# Nanobody substitutions against a DUF4357 domain

The target is a DUF4357 domain-containing protein from Pseudomonadota: MKKQSILHCDIKGLKARGYLVPNGFLVLKGSEAVHAERPSVKKWPWPRNMRQKLLEDGALIDKDVRLEFTEDVEFSSPSAAAAVIHGGHTNGLTAWKDWKGKTLKDMGSV

The starting nanobody, numbered sequentially along its chain, is: QVQLQESGGGLVQAGGSLKLSCTASGLTDDIIALGWFRQIARKKREFVASISRSRGRTNYLDSVKGRFIISRDDAKNTLYLQMNSLKPEDTAVYYCAAAWFRRKRNSESQYAYWGQGTQVTVSS

Structure prediction before any mutation:
Amino acid sequence: MKKQSILHCDIKGLKARGYLVPNGFLVLKGSEAVHAERPSVKKWPWPRNMRQKLLEDGALIDKDVRLEFTEDVEFSSPSAAAAVIHGGHTNGLTAWKDWKGKTLKDMGSV
Amino acid sequence: QVQLQESGGGLVQAGGSLKLSCTASGLTDDIIALGWFRQIARKKREFVASISRSRGRTNYLDSVKGRFIISRDDAKNTLYLQMNSLKPEDTAVYYCAAAWFRRKRNSESQYAYWGQGTQVTVSS
């Protein structure tokens, strides 16, 4: 497979980078995630639980005001990756954008 | 809710074969891989085999490679471990597990959901 376009997920001044892989989404080393979880994790706790497993694994580390990926990590979908970065349930089709701001939703209709 | 349940363990003579099953319920699209771990008495739980959901790529512990075959039946939501040429050293509790993410090396910490385990005993 040829190298895919790098996509960006920006939230609260934090930057994450990744790209689509077959049946998944790869988040690149050095990508940042918000420190605090969203209130939605009370109803849908899976993003908090996934973040906790990543911290236990060492693939994600606590940098005080943000979390940071220590290596490339593959997730099953753009939404799973975005949920980790945003700290809660997130639509990956709108959260991941190319450098011109075009979302995965915009690209998928091509 | 993801639930995993192993079956098919038991007593078998050295050189024999056994097939483990793991029935999964509540699997969500965020599960990227399924695998087997084992715990030999008084030792840490060790990776045995994994299979990815995307391309069916498999990975094995070196000492079981060529003897054990991991597979899955997506229609039945069942993971299998065919264990051939069993040795007394394979005696352990075998656990089925499901992972949310992958990185280069296999580790227990990548797996979010675990079954209760099934005992395999290989007699000489």

All structures and binding changes here are computed predictions, not experimental observations.

1. The binder's S52, in CDR2, has no steady contact with the target. Is S52T bad news for predicted binding? No, it is good news, and this mutant becomes the template. T52 rests against the target's loop residue N23 and hydrogen-bonds to it, while the binder's S54 and R55 gain hydrogen bonds to the same loop. Threonine's extra methyl group may help hold its hydroxyl in a useful orientation.

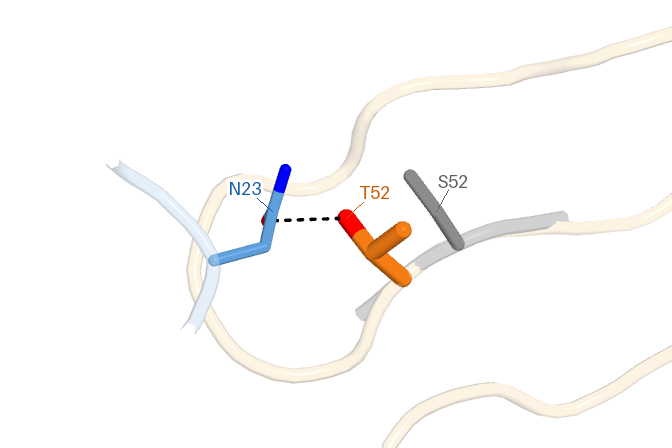
S52T beside the target's N23, with the old side chain in gray, the new one in orange and target residues in blue. These views use one predicted model apiece and draw its polar contacts as dashes; the discussion ignores those that don't recur across predictions.

2. Both S54 and R55 in CDR2 hydrogen-bond to the backbone of the target's P22 and touch N23. What is the net effect of S54Y/R55T? A predicted loss, so the template stays. Y54 still touches N23 and T55 touches P22, but their hydrogen bonds are gone, as is T52's contact with N23. The new pair probably fits this loop less well, though neither substitution can be singled out.

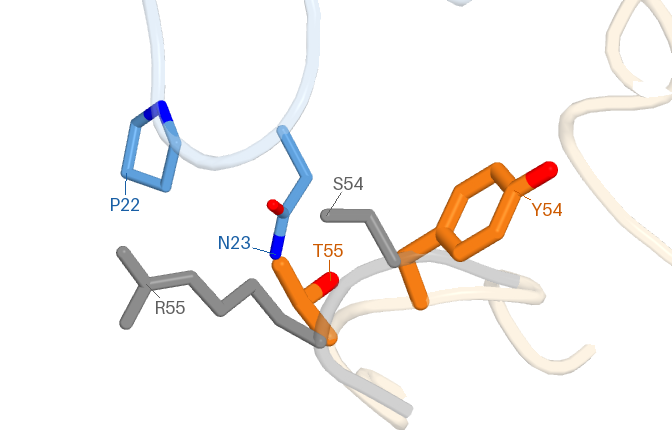
S54Y and R55T with the target's P22 and N23.

3. In CDR1, D30 touches the target's M50, and I32 lies against E74, F75 and S76. In CDR3, W100 covers the target's helical N49, M50 and K53. Is modelled binding lower or higher after D30G/I32A/W100E? Far lower, and the mutant is dropped. No reliable bound structure emerges, so there are no new contacts to inspect. Losing so much nonpolar surface at once, including a tryptophan ring traded for a charge, is a plausible cause.

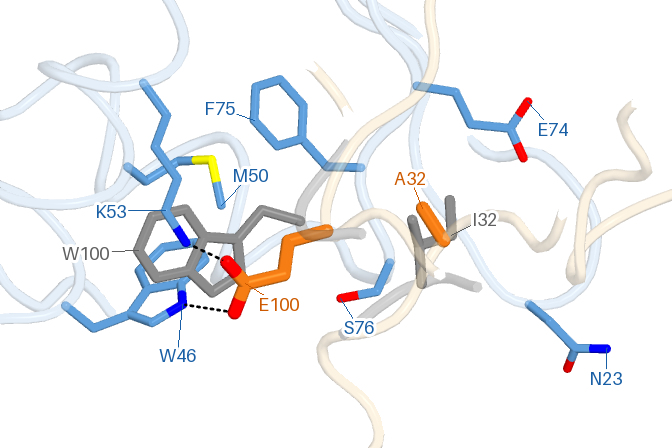
I32A and W100E with nearby target residues, including M50, K53, E74 and F75.

4. The binder's D30 touches the target's M50, while R55 hydrogen-bonds to P22 and N23. Does D30N/R55G disrupt the association? No, the prediction is that it promotes it, making this the new template. N30 stays against M50, G55 only grazes N23, and T52 and S54 lose their hydrogen bonds to that loop. The contacts do not explain the gain. A neutral amide may suit the greasy methionine better than a carboxylate, or glycine may relax CDR2.

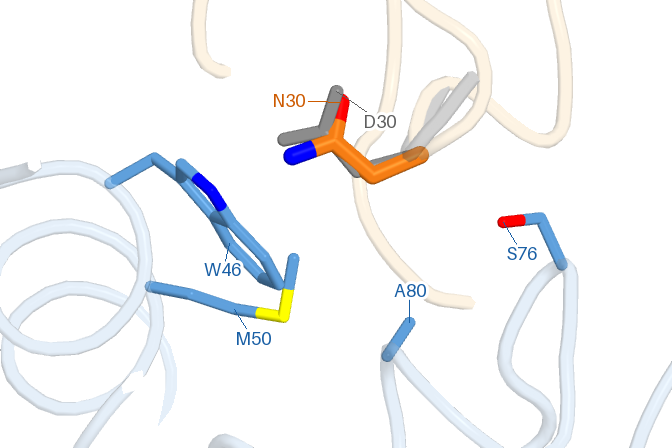
D30N near the target's W46, M50, S76 and A80.

5. The binder's I32 sits against E74 and F75, on a target strand, and the adjoining S76. How does I32G alter the interaction? It is predicted to diminish it greatly, and the template is kept. G32 only brushes S76, and a new backbone hydrogen bond from the binder's S109 to the target's K53 does not compensate. Removing the side chain costs packing here, and glycine may also make CDR1 too flexible.

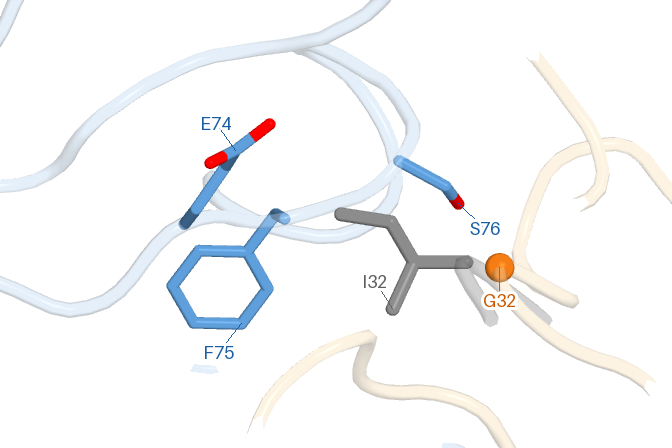
I32G with the target's E74, F75 and S76.

6. In CDR1, T28 has no steady target contact, and I32 touches the target's E74, F75 and S76. In CDR3, R102 holds E74 through both a salt bridge and a backbone-to-backbone hydrogen bond. Which direction does predicted binding move with T28N/I32Y/R102I? Upward, and all three substitutions enter the template. N28 makes no steady contact, but Y32 keeps the old contacts, reaches the target's G24 and hydrogen-bonds to E74. I102 retains the backbone bond and lies against E74, and the binder's N30 now also touches the target's W46. The added packing and hydrogen bonding may outweigh the lost salt bridge, though the credit cannot be divided.

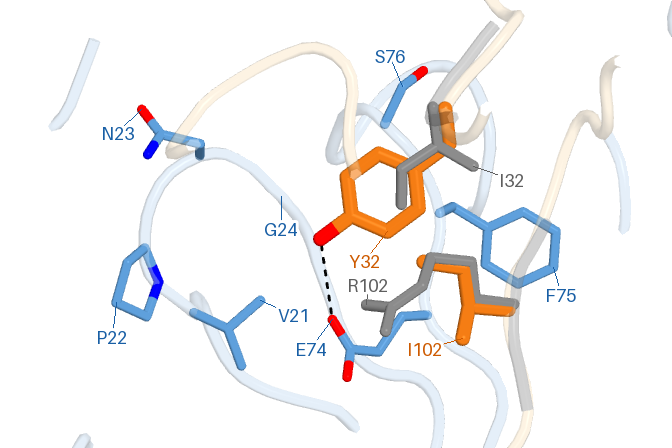
I32Y and R102I with nearby target residues, including G24, E74, F75 and S76.

7. The binder's Y111, in CDR3, makes a backbone hydrogen bond to the target's K53. Is Y111F bad news for binding? Neither good nor bad, by the prediction, so the template is unchanged. F111 makes the same bond, and the binder's S109 adds one to K53. The tyrosine hydroxyl appears dispensable, as suits a contact made through the backbone.

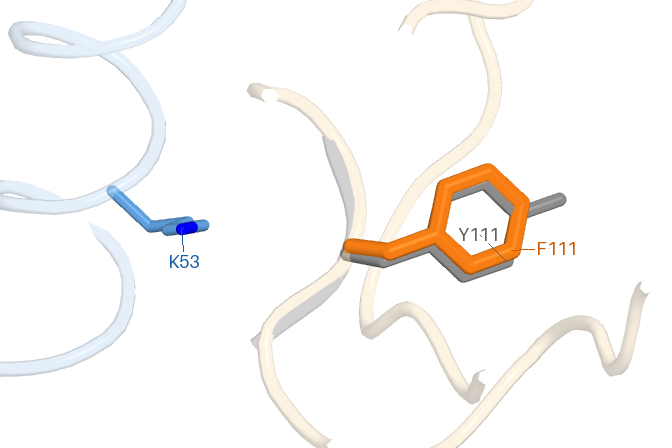
Y111F beside the target's K53.

8. The binder's Y32 touches the target's G24, E74, F75 and S76 and hydrogen-bonds to E74. In CDR2, S54 touches the target's N23 and G55 just skims it. What is the net effect of Y32F/S54Q/G55S? A net loss in computed binding, and the mutant is set aside. F32 loses the hydrogen bond and the G24 contact, while Q54 and S55 both rest against N23. The missing hydroxyl may matter, but so may the larger CDR2 side chains.

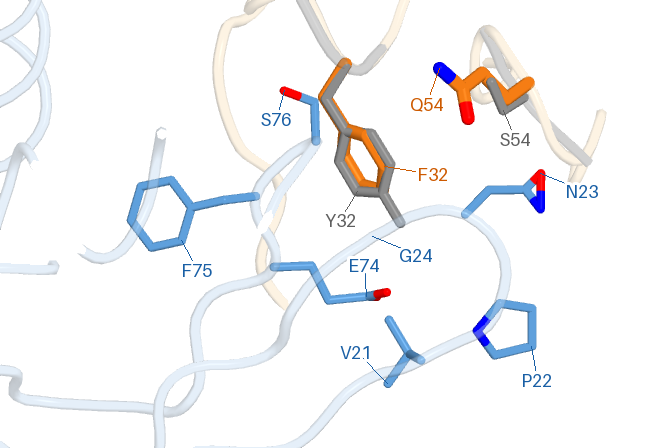
Y32F and S54Q with nearby target residues, including N23, G24 and E74.

9. A33 in CDR1 has no steady target contact, and K104 in CDR3 only grazes the target's E71. Is binding lower or higher after A33V/K104S? It is predicted to be lower, so the template stands. Neither position changes its own contacts. Elsewhere, the binder's R103 and S109 gain contacts, but D29 loses its hydrogen bond to the target's S76, Y32 leaves G24 and F101 leaves D57. Valine may nudge CDR1 out of place, or the lysine's charge may have helped near the acidic E71.

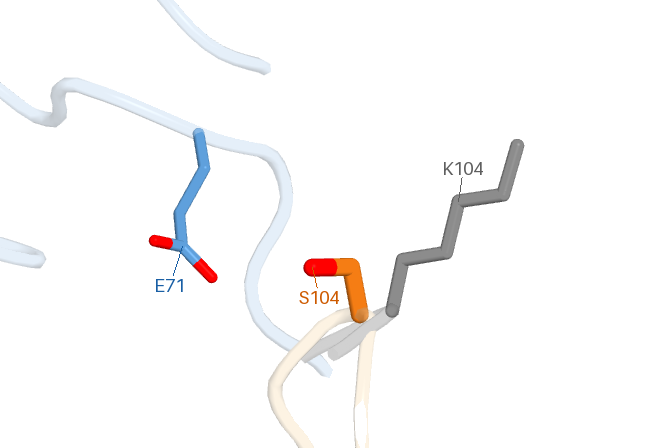
K104S near the target's E71.

10. D29 in CDR1 makes a backbone hydrogen bond to the target's S76, and the binder's K104 sits at the fringe of E71. Does D29A/K104S disrupt the association? Yes, in the model it does, and neither substitution is kept. A29 loses the bond and only brushes S76, while S104 remains marginal to E71. Both mutants carrying K104S fare worse, hinting at a longer-range attraction from the lysine, but neither isolates it.

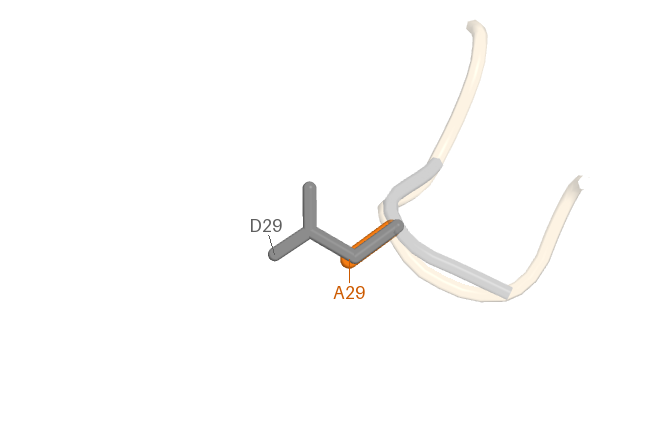
D29A, with no target residue close enough to be drawn.

11. The binder's R53, in CDR2, has no steady target contact. How does R53L alter the predicted interaction? It leaves it essentially unaltered, and the template stays. L53 finds no steady partner either, and only small shifts appear in the CDR3 contacts. This side chain probably contributes little to the interface.

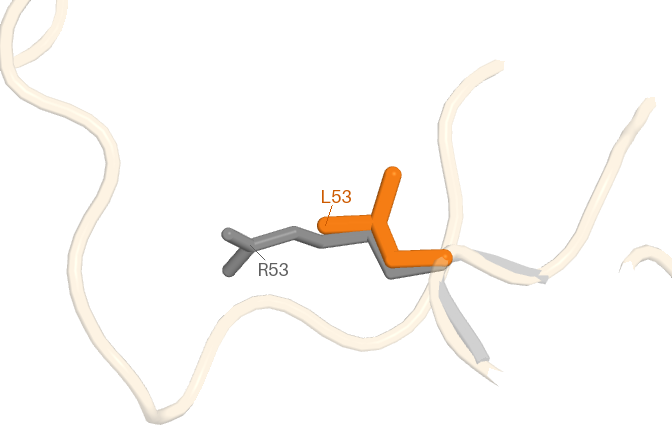
R53L, which has no target residue near enough to show.

12. The binder's D29 and Y111 make backbone hydrogen bonds to the target's S76 and K53, respectively. Which direction does computed binding move with D29A/Y111F? It stays about flat, so the template is retained. Both bonds survive, showing that alanine can make the S76 contact in the model. Since Y111F alone is also neutral, D29A seems tolerated, which adds to the suspicion against K104S.

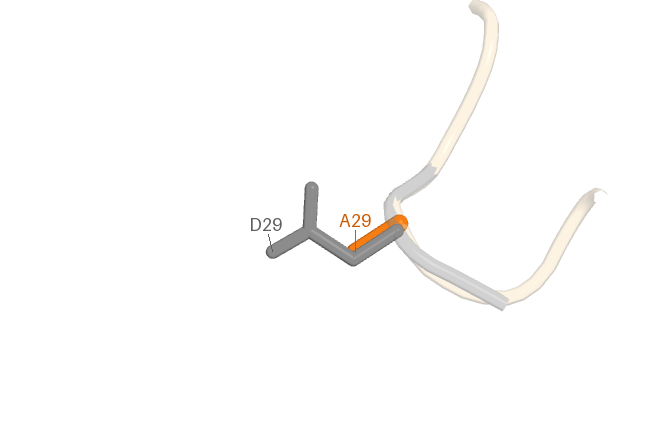
D29A, shown without target residues because none lies close enough.

13. The binder's Y111 again starts with its backbone hydrogen bond to the target's K53. Is Y111W bad news for predicted binding? Yes, and the tyrosine stays. W111 keeps the bond and S109 gains one to K53, just as with phenylalanine, so the contacts do not explain the loss. The larger ring may be harder to accommodate in CDR3.

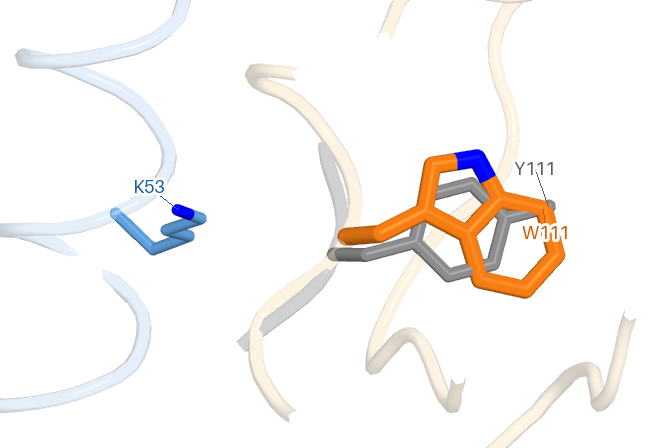
Y111W beside the target's K53.

14. The binder's Y32 hydrogen-bonds to the target's E74, and R57 in CDR2 forms a salt bridge with that same glutamate. R103 in CDR3 forms salt bridges with the target's D57 and E71. What is the net effect of Y32M/R57G/R103F? A large predicted loss, and the mutant is discarded. M32 touches the target's N23, E74 and S76 without the hydrogen bond, and G57 has no steady contact. F103 settles against the target's L54, D57, A59 and V73. The binder's R105 picks up a salt bridge to D57, but that probably cannot replace two arginines on this acidic surface.

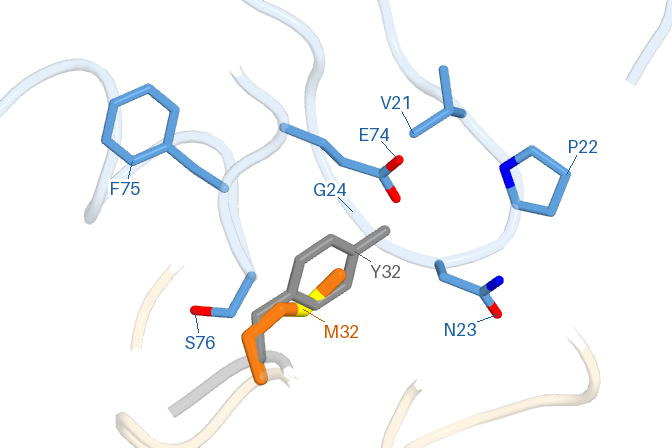
Y32M with nearby target residues, including N23, E74 and S76.

15. The binder's D29 bonds through its backbone to the target's S76, Y32 spans G24, E74, F75 and S76, and I102 pairs its backbone with that of E74. Is modelled binding lower or higher after D29E/Y32A/I102L? Neither: it is essentially the same, and the template is kept. E29 and L102 preserve their predecessors' contacts, while A32 touches only S76. The contacts do not explain why losing the ring costs so little. The other substitutions may compensate, or alanine may keep a loop shape that glycine could not in the earlier template.

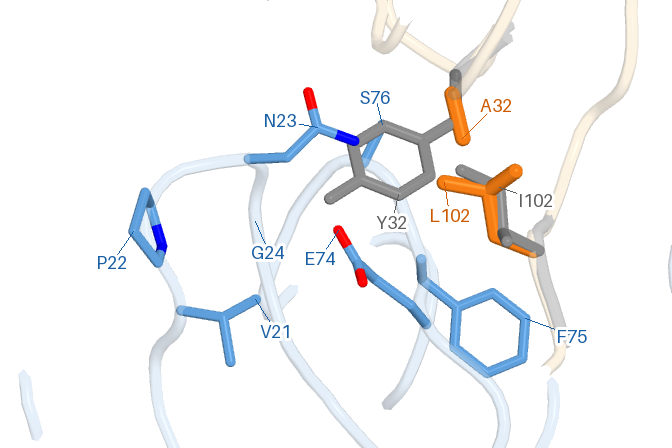
Y32A and I102L with nearby target residues, including G24, E74, F75 and S76.

16. The binder's D29 makes its backbone bond to the target's S76, and R57 forms a salt bridge with E74. Does D29L/R57Q disrupt the association? Yes, the predicted disruption is severe, and the template stands. The model cannot place this mutant on the target with confidence. Both mutants lacking R57 fare far worse, which points to the salt bridge, although each has other substitutions and leucine at 29 may be harmful too.

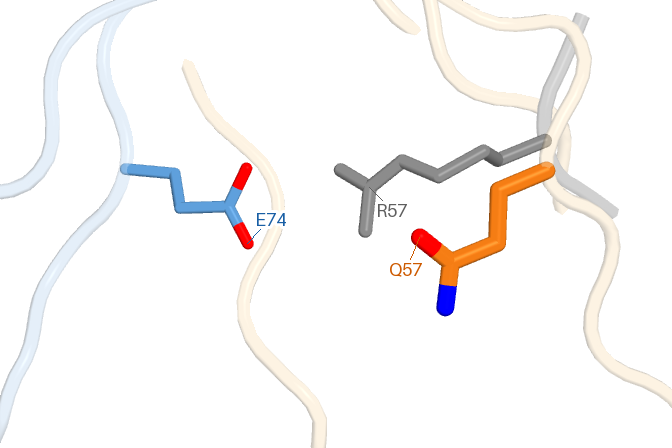
R57Q near the target's E74, with the mutant laid onto the template's pose.

The best design overall is mutant 6, which carries T28N/D30N/I32Y/S52T/R55G/R102I and is predicted to bind far better than the starting nanobody: QVQLQESGGGLVQAGGSLKLSCTASGLNDNIYALGWFRQIARKKREFVASITRSGGRTNYLDSVKGRFIISRDDAKNTLYLQMNSLKPEDTAVYYCAAAWFIRKRNSESQYAYWGQGTQVTVSS

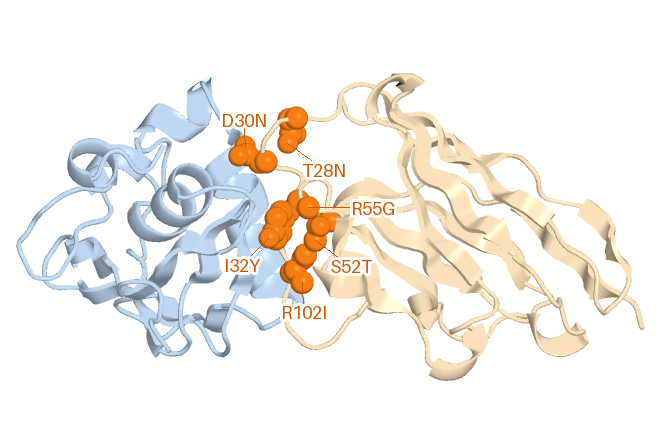
The final complex, with the target in pale blue, the binder in pale orange and side chains that differ from the start as orange spheres.

Against this target, the predictions favor aromatic CDR3 residues along the helix: W100 over the target's N49, M50 and K53, and F101 between K53, L54 and the strand residues V73 and F75. They also favor positive partners for the acidic residues, with the binder's R57 at E74, R103 at D57 and E71, and probably K104 nearby. The binder's S107 and S109 add hydrogen bonds to the target's D57. Most of these preferences rest on contacts and combined substitutions.

Binder positions 29, 102 and 111 make backbone hydrogen bonds and allow some variety: aspartate, alanine or glutamate at 29, isoleucine or leucine at 102, and tyrosine or phenylalanine at 111. In CDR1, the best design places neutral N30 against the target's W46 and M50, and Y32 along the strand, although alanine at 32 is tolerated in one combination. In CDR2, it has threonine at 52 and small residues at 54 and 55. The predictions argue most directly against glycine at 32 and tryptophan at 111, and more tentatively against enlarging 54 or removing W100 or the positive charges facing the target's acidic patch.